Reading the interface between a nanobody and a DUF397 protein

The starting design was a 118-residue nanobody modelled against a DUF397 domain-containing protein from Pseudonocardiaceae. It lay across the target's N-terminal segment and a neighboring surface of strands. Residues are numbered sequentially along each chain, without an antibody numbering scheme.

Target sequence: MRDPGLMPPGTWWAYYADHHGRRCVLTISIEHPDLLLTTAGGTVLRFTCPEAGMLLENLDAAVAHLTTGGRP

Starting nanobody: EVQLVESGGGLVQPGGSLRLSCAASGYISDDYMLGWYRQAPGKGREFVAAIILGTLKKYADSVKGRFTISRDNSKNTVYLQMNSLRAEDTAVYYCAAILEPDDDDYYWGQGTQVTVSS

Here is the predicted structure of the unmutated complex.
Amino acid sequence: MRDPGLMPPGTWWAYYADHHGRRCVLTISIEHPDLLLTTAGGTVLRFTCPEAGMLLENLDAAVAHLTTGGRP
Amino acid sequence: EVQLVESGGGLVQPGGSLRLSCAASGYISDDYMLGWYRQAPGKGREFVAAIILGTLKKYADSVKGRFTISRDNSKNTVYLQMNSLRAEDTAVYYCAAILEPDDDDYYWGQGTQVTVSS
């Protein structure tokens, strides 16, 4: 049985691919007052709340574009 | 598969220190997380500290500034240095590992008892 409670509080993840196409884990975490994105290679990107909001809005728009058939 | 073995627990007075060790036996080539959880009598399991992707360290608010997580260069052993121990730190401490966050590759040790009493 899976134990879903193992992720540290304030920590989330998503998959991505590196330049060789290998599946990697992006870690999303909070270091108040900032949001951190940590790559599988250990690179840390730090966002203020407004910067994270901008990223979220633009990712949402980009994903919507992908699902409509990819018109440039 | 992976077995996690904790050591270093014991009885200590308030204000004292202990160092917990967790050795992973079996093959861990690319773990996602190694860390520590604890469970006190009558309470649920609680996050303590973890190292994610070998570099990112996370701590519960209740232990920040008192506990330090570290990992040796072999990547198969994680430590928890516990300083300024308090009665409320009394619990069974479990080492935990996530090899893959999307899957059932979660592992637990058997636990080591830490008791802080005057």

The binder's framework residues Y37, F47 and W108, together with M33, I98 and Y106, covered the target's L6, P8 and P9. Y32 in CDR1 and I52 and L53 in CDR2 met the target around V25, T27 and T38, while E100, P101 and D102 in CDR3 reached target W13 and Y15. All structures here were computed, and every effect on binding came from a prediction model's assessment of the interface, not from measurement. Each round made swaps in the working design, the best nanobody up to that point, and was compared with it.

In round 1, Y32->S + P101->L underperformed in silico by a wide margin. The binder's Y32 had rested against target M7 and V25 and hydrogen-bonded to T27, while its P101 had lain on target W13 and V25. The variant could not be placed reliably, and this round alone could not divide the blame.

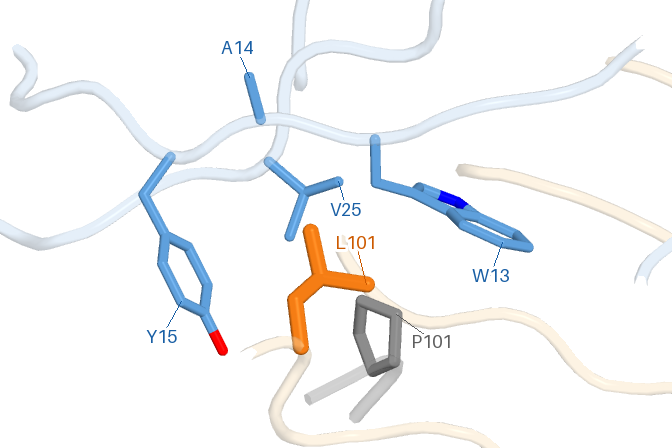
P101->L near target W13, Y15 and V25, with the old side chain gray, the new one orange and target residues blue. Dashes in these pictures mark polar contacts in a single prediction; the text counts only contacts that most of the models share.

Round 2 tried P101->I alone, which was predicted to be very harmful. No dependable pose emerged. Isoleucine is hydrophobic enough for target W13 and V25, so the missing property may have been proline's compact ring, which also restrains the loop backbone.

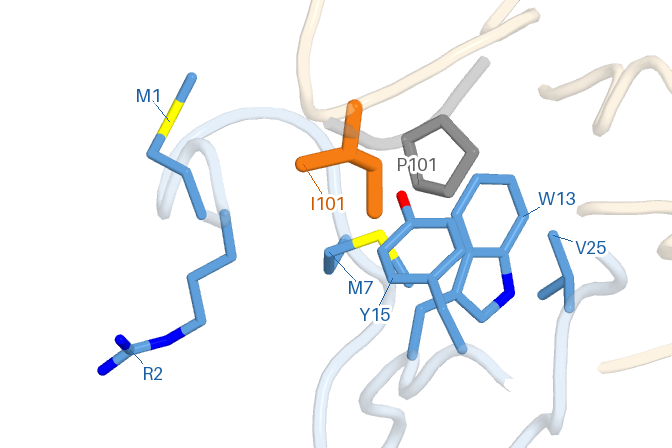
P101->I with target W13, Y15 and V25 among the surrounding residues.

Y32->S by itself, in round 3, was disfavored by the calculation. The pose was again uncertain. Serine keeps a hydroxyl but lacks tyrosine's ring and reach, so it probably could neither cover target M7 and V25 nor extend to T27.

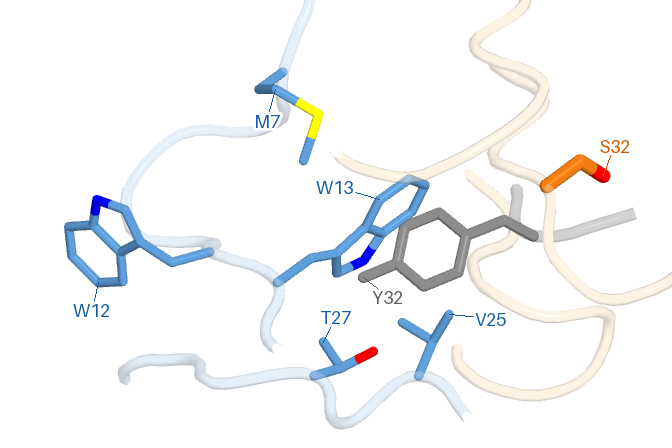
Y32->S near target M7, V25 and T27.

The round 4 pair, D102->N + D103->T, was predicted to be harmless but no improvement, and was not kept. Binder N102 stayed against target W13 and Y15, although the backbone hydrogen bond to R2 disappeared. Binder T103 only grazed target R2, as the aspartate had. Neither negative charge seemed necessary in this setting.

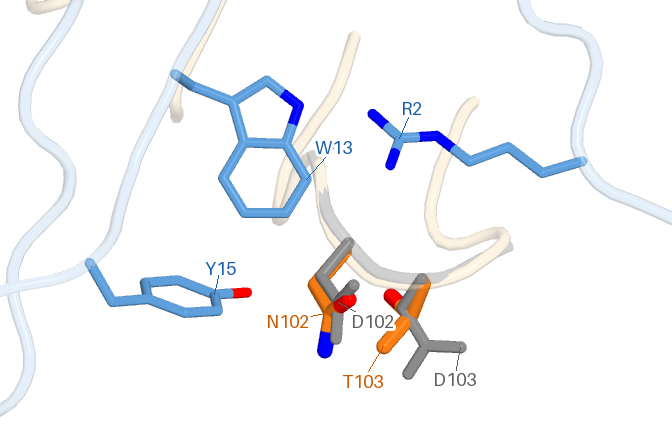
D102->N + D103->T beside target R2, W13 and Y15.

Round 5 brought P101->Q, which underperformed badly in silico. The model found no convincing arrangement of the complex. Like isoleucine, glutamine removed the ring that had sat on target W13 and V25, suggesting that a flexible polar chain was no better a substitute.

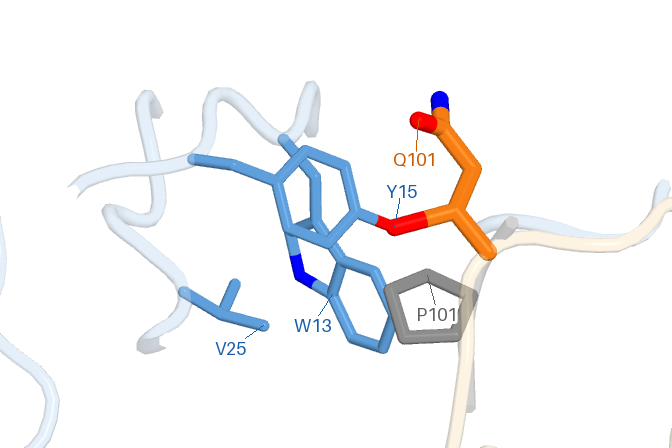
P101->Q near target W13, Y15 and V25.

For D103->T alone, in round 6, the calculation was indifferent. A faint contact with target R2 gave way to no consistent contact at all. Both small side chains apparently contributed little, and the starting sequence remained the working design.

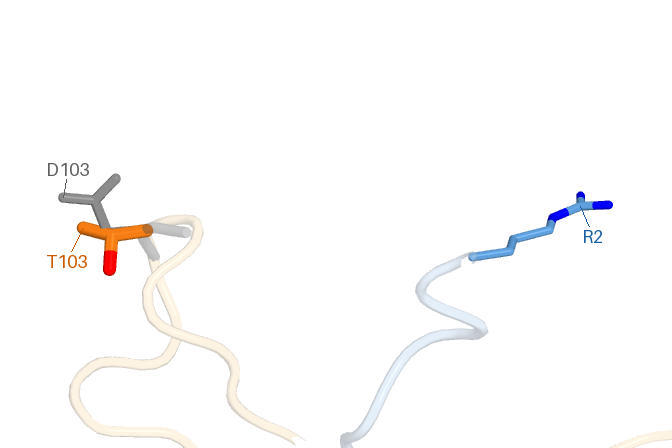
D103->T next to target R2.

In round 7, T55->R + D102->L was predicted to be harmful. Binder T55 had just brushed target G42, while D102 had touched target W13 and Y15 and hydrogen-bonded through its backbone to R2. With no trustworthy pose and neither swap tested alone, the cause stayed unresolved.

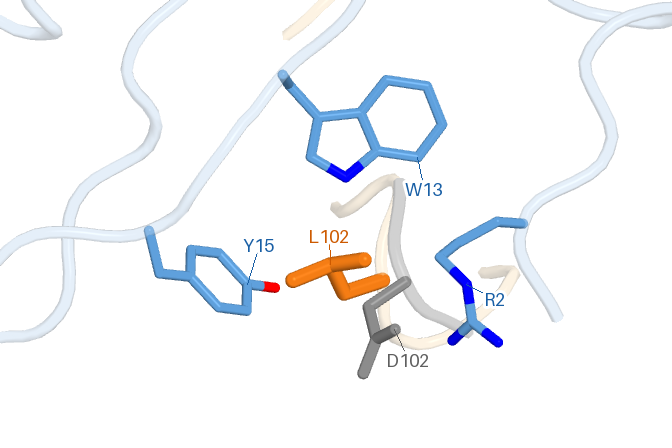
D102->L near target R2, W13 and Y15.

Round 8 made the CDR2 swap L53->Q, and it outperformed the working design in silico. Leucine had leaned on target T38 and A40, whereas glutamine hydrogen-bonded to target T27 and the backbone of V25. An amide can pair with the polar groups a strand exposes, which probably outweighed the loss of binder E100's bond to target Y15 and binder Y106's contact with target D3. Q53 was carried forward.

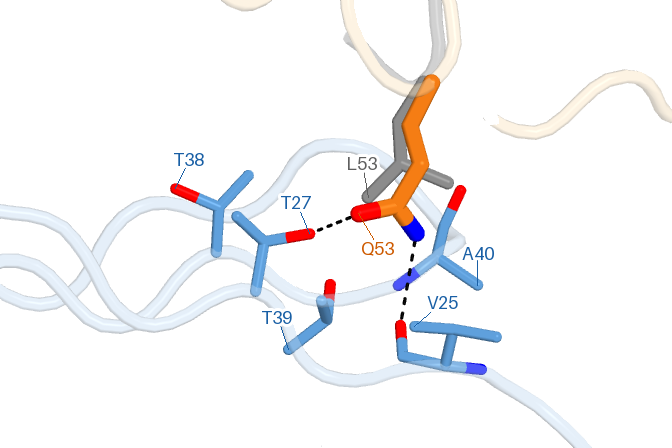
L53->Q among target V25, T27, T38 and A40.

P101->D, in round 9, was disfavored by the calculation. Proline's contacts with target W13, Y15 and V25 were replaced by a backbone hydrogen bond to R23. Binder T55, K58 and D104 gained contacts, but Y32 lost its hold on target M7 and T27, and E100 lost a salt bridge with target R23. The gains apparently could not repay those losses.

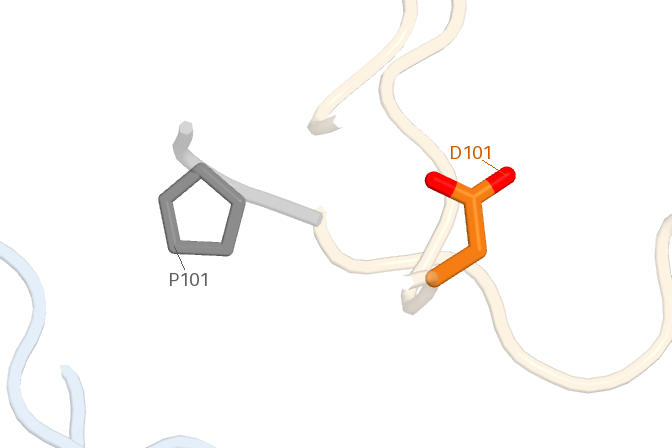
P101->D with the old binder laid onto the new pose and no target residue close enough to be drawn.

Round 10 introduced E100->W, a swap predicted to be helpful. The glutamate's salt bridge with target R23 gave way to an indole lying against target M7, P8, T11 and T27 and hydrogen-bonding to T27. Tryptophan offers a broad nonpolar face and a hydrogen-bond donor together, a plausible match for this mixed patch. Binder Y32 lost its contacts with target M7, V25 and T27, so W100 seemed to take over part of its job. In CDR2, T55 engaged target G42 and L56 reached target T27. W100 joined Q53 in the working design.

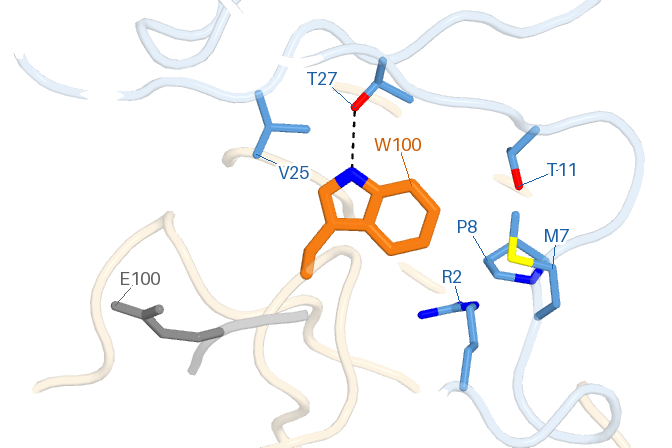
E100->W near target M7, P8, T11 and T27, with the old binder laid onto the new pose.

With L56->Y, round 11 underperformed in silico. Leucine had touched target T27, while the larger tyrosine reached target S29, E31 and L36 and hydrogen-bonded to E31. The pose shifted, however. Despite gains by Y32 and I52, binder I52 left target P8, K58 left T11 and W100 left M7. A well-connected new side chain probably cost more elsewhere than it earned locally.

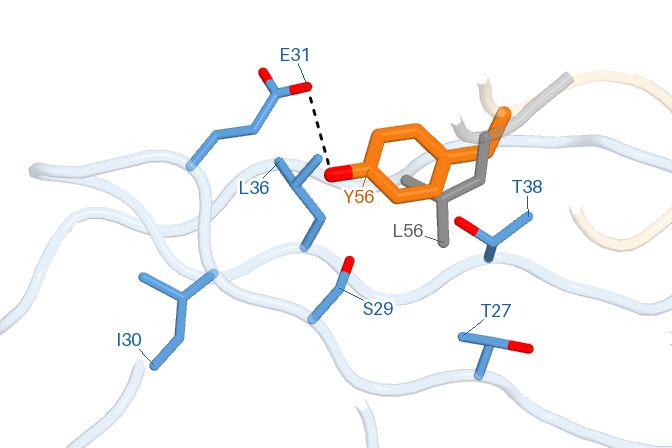
L56->Y near target T27, S29, E31 and L36.

Round 12 combined Q53->H + D103->W, and the calculation favored the pair. Histidine gave up the bond to the target's V25 backbone but kept one to T27, and set its ring against V25, T38, T39 and A40. Binder D103 had by now been touching target M1 and R2 and bonding to the D3 backbone. Tryptophan spread over target M1, R2, L6 and M7, with a hydrogen bond between its backbone and that of M1. Binder D102 also gained a salt bridge with target R2. Broader coverage at either site could explain the result, so neither swap earned separate credit. Both were kept.

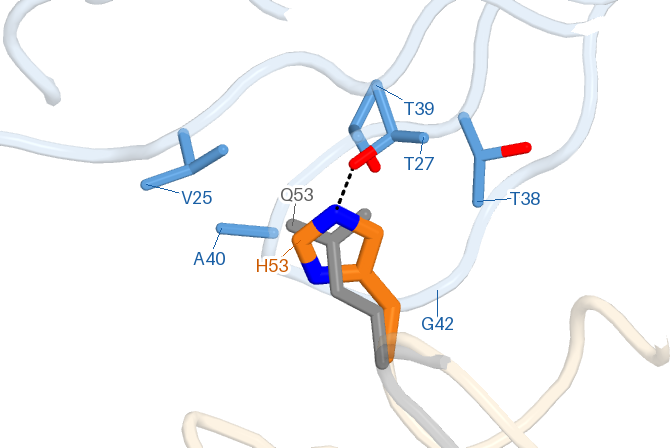
Q53->H among target V25, T27, T38, T39 and A40.

The reversal W100->E, in round 13, was predicted to be severely harmful. Glutamate bonded to target Y15 and R23, abandoning the indole's contacts with M7, P8, T11, W13 and T27. Binder Y32 returned to target V25 and T27, but T55 lost target G42 and L56 lost T27. This suggested that tryptophan both filled its own site and supported the placement of CDR2.

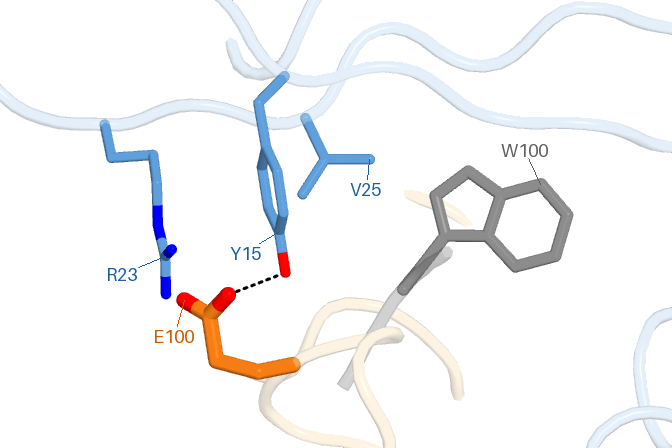
W100->E near target Y15, R23 and V25, with the old binder laid onto the new pose.

In round 14, the calculation strongly disfavored P101->R. Proline had lain on target W13 and V25, with a backbone hydrogen bond to R2, whereas arginine made no lasting contact. The pose moved, binder W103 took up target W13 and V25, and binder T55 and L56 lost contacts. Removing proline seemed to disturb the interface well beyond its own loop.

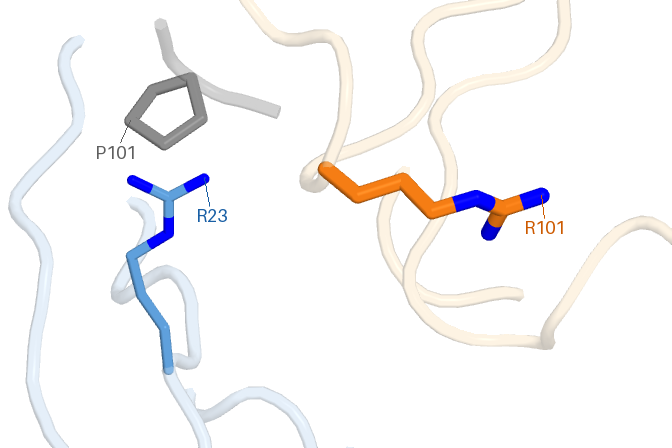
P101->R near target R23, with the old binder laid onto the new pose.

Round 15 paired T55->V + W100->E and underperformed heavily in silico. Valine still touched target G42 but, having no hydroxyl, lost the hydrogen bond to its backbone. Glutamate again turned to target Y15 and R23, and binder K58 lost target P9 and T11. Since W100->E had been very damaging alone, the cost of the valine could not be read from this result.

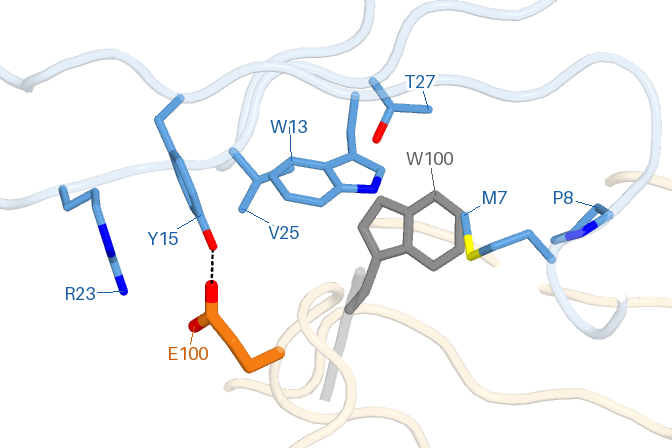
W100->E with target M7, P8, Y15, R23 and T27 among the residues drawn.

H53->F + P101->N, in round 16, was predicted to be highly harmful. The complex had no reliable pose. Phenylalanine cannot make histidine's hydrogen bond to target T27, but the earlier proline replacements suggested that asparagine alone might account for the decline.

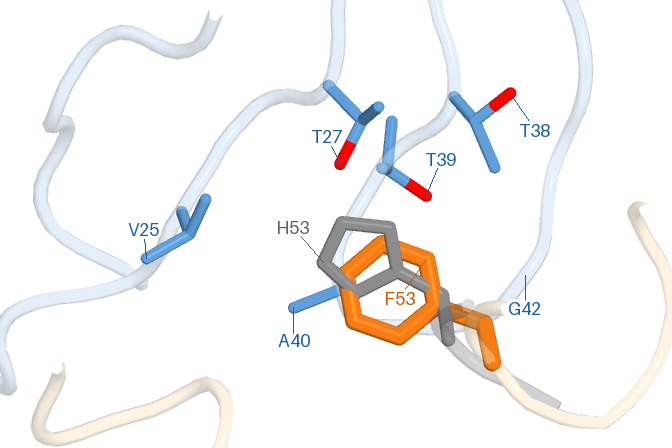
H53->F near target V25, T27, T38 and A40.

Round 17 tested Y59->N + P101->K, which the calculation sharply disfavored. Binder Y59 had only skimmed target P9, and neither new side chain held a steady contact. Binder W100 gained target V25, but T55 slipped off G42 and L56 off T27 and T38. The resemblance to P101->R pointed toward the lysine, though the swaps were not separated.

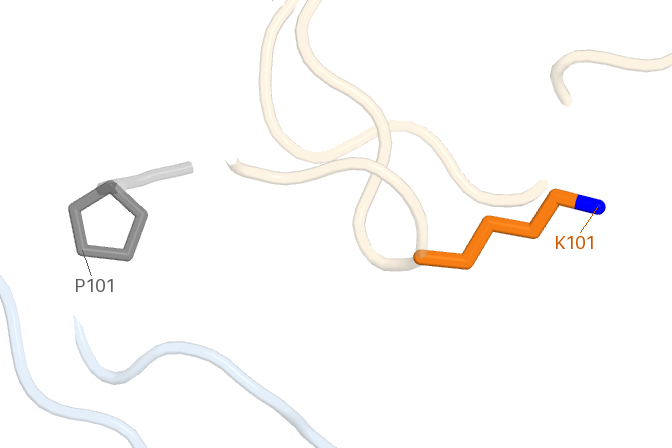
P101->K with the old binder laid onto the new pose and no target residue near enough to appear.

In round 18, L56->I underperformed greatly in silico. Isoleucine touched target T27 and T38 just as leucine had, yet binder H53 lost target V25, T39 and A40. Branching closer to the backbone may have displaced the neighboring part of CDR2, although the contacts did not fully explain so large an effect.

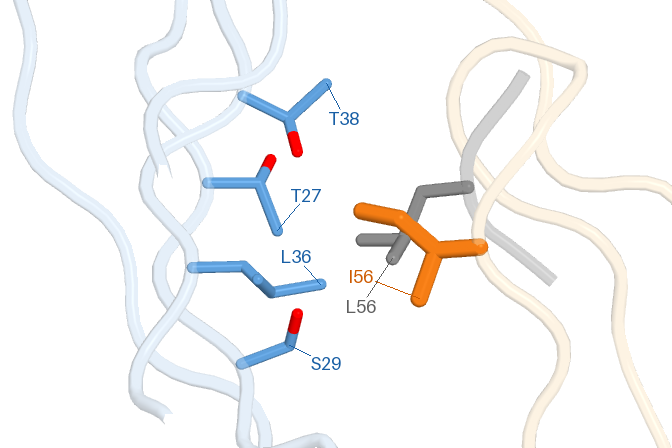
L56->I near target T27, S29, L36 and T38.

The best design overall was the one from round 12, carrying L53->H + E100->W + D103->W relative to the start. It far outperformed the starting nanobody in silico, and its interface was predicted with confidence.

Final nanobody: EVQLVESGGGLVQPGGSLRLSCAASGYISDDYMLGWYRQAPGKGREFVAAIIHGTLKKYADSVKGRFTISRDNSKNTVYLQMNSLRAEDTAVYYCAAILWPDWDDYYWGQGTQVTVSS

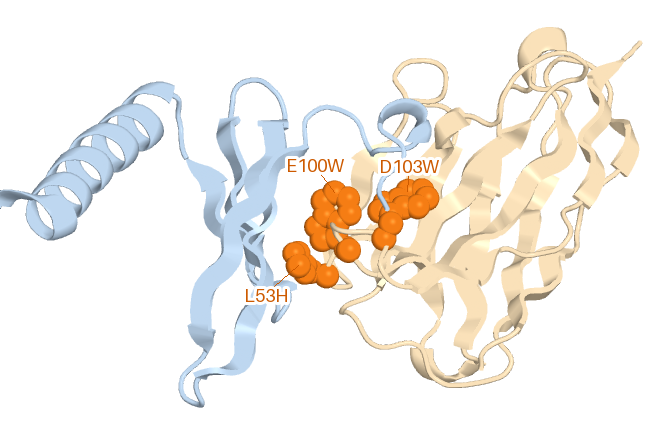
The whole final complex, with the target pale blue, the binder pale orange and the side chains that differ from the start as orange spheres.

For this target, the predictions favored a binder that covered the N-terminal segment and the adjoining strands together. In CDR3, that meant tryptophan at 100, spanning target M7, P8, T11 and W13 while bonding to T27, and proline at 101, against target W13 and V25. In CDR2, position 53 did well with a side chain able to hydrogen-bond to target T27, and position 56 with leucine. Histidine at 53 and tryptophan at 103, which covered the target's N-terminus, were favored as a pair.

Supporting contacts came from binder M33, Y37, R45, F47, I52 and K58, mainly around target L6, P8 and P9, from T55's hydrogen bond to the target G42 backbone, and from D102's bonds to target R2 and Y15. Binder Y32 mattered at the start but no longer made a clear contact in the best design. The predictions argued against replacing P101, restoring glutamate at 100, or putting tyrosine or isoleucine at 56, where local contacts came at the expense of those made by other binder residues.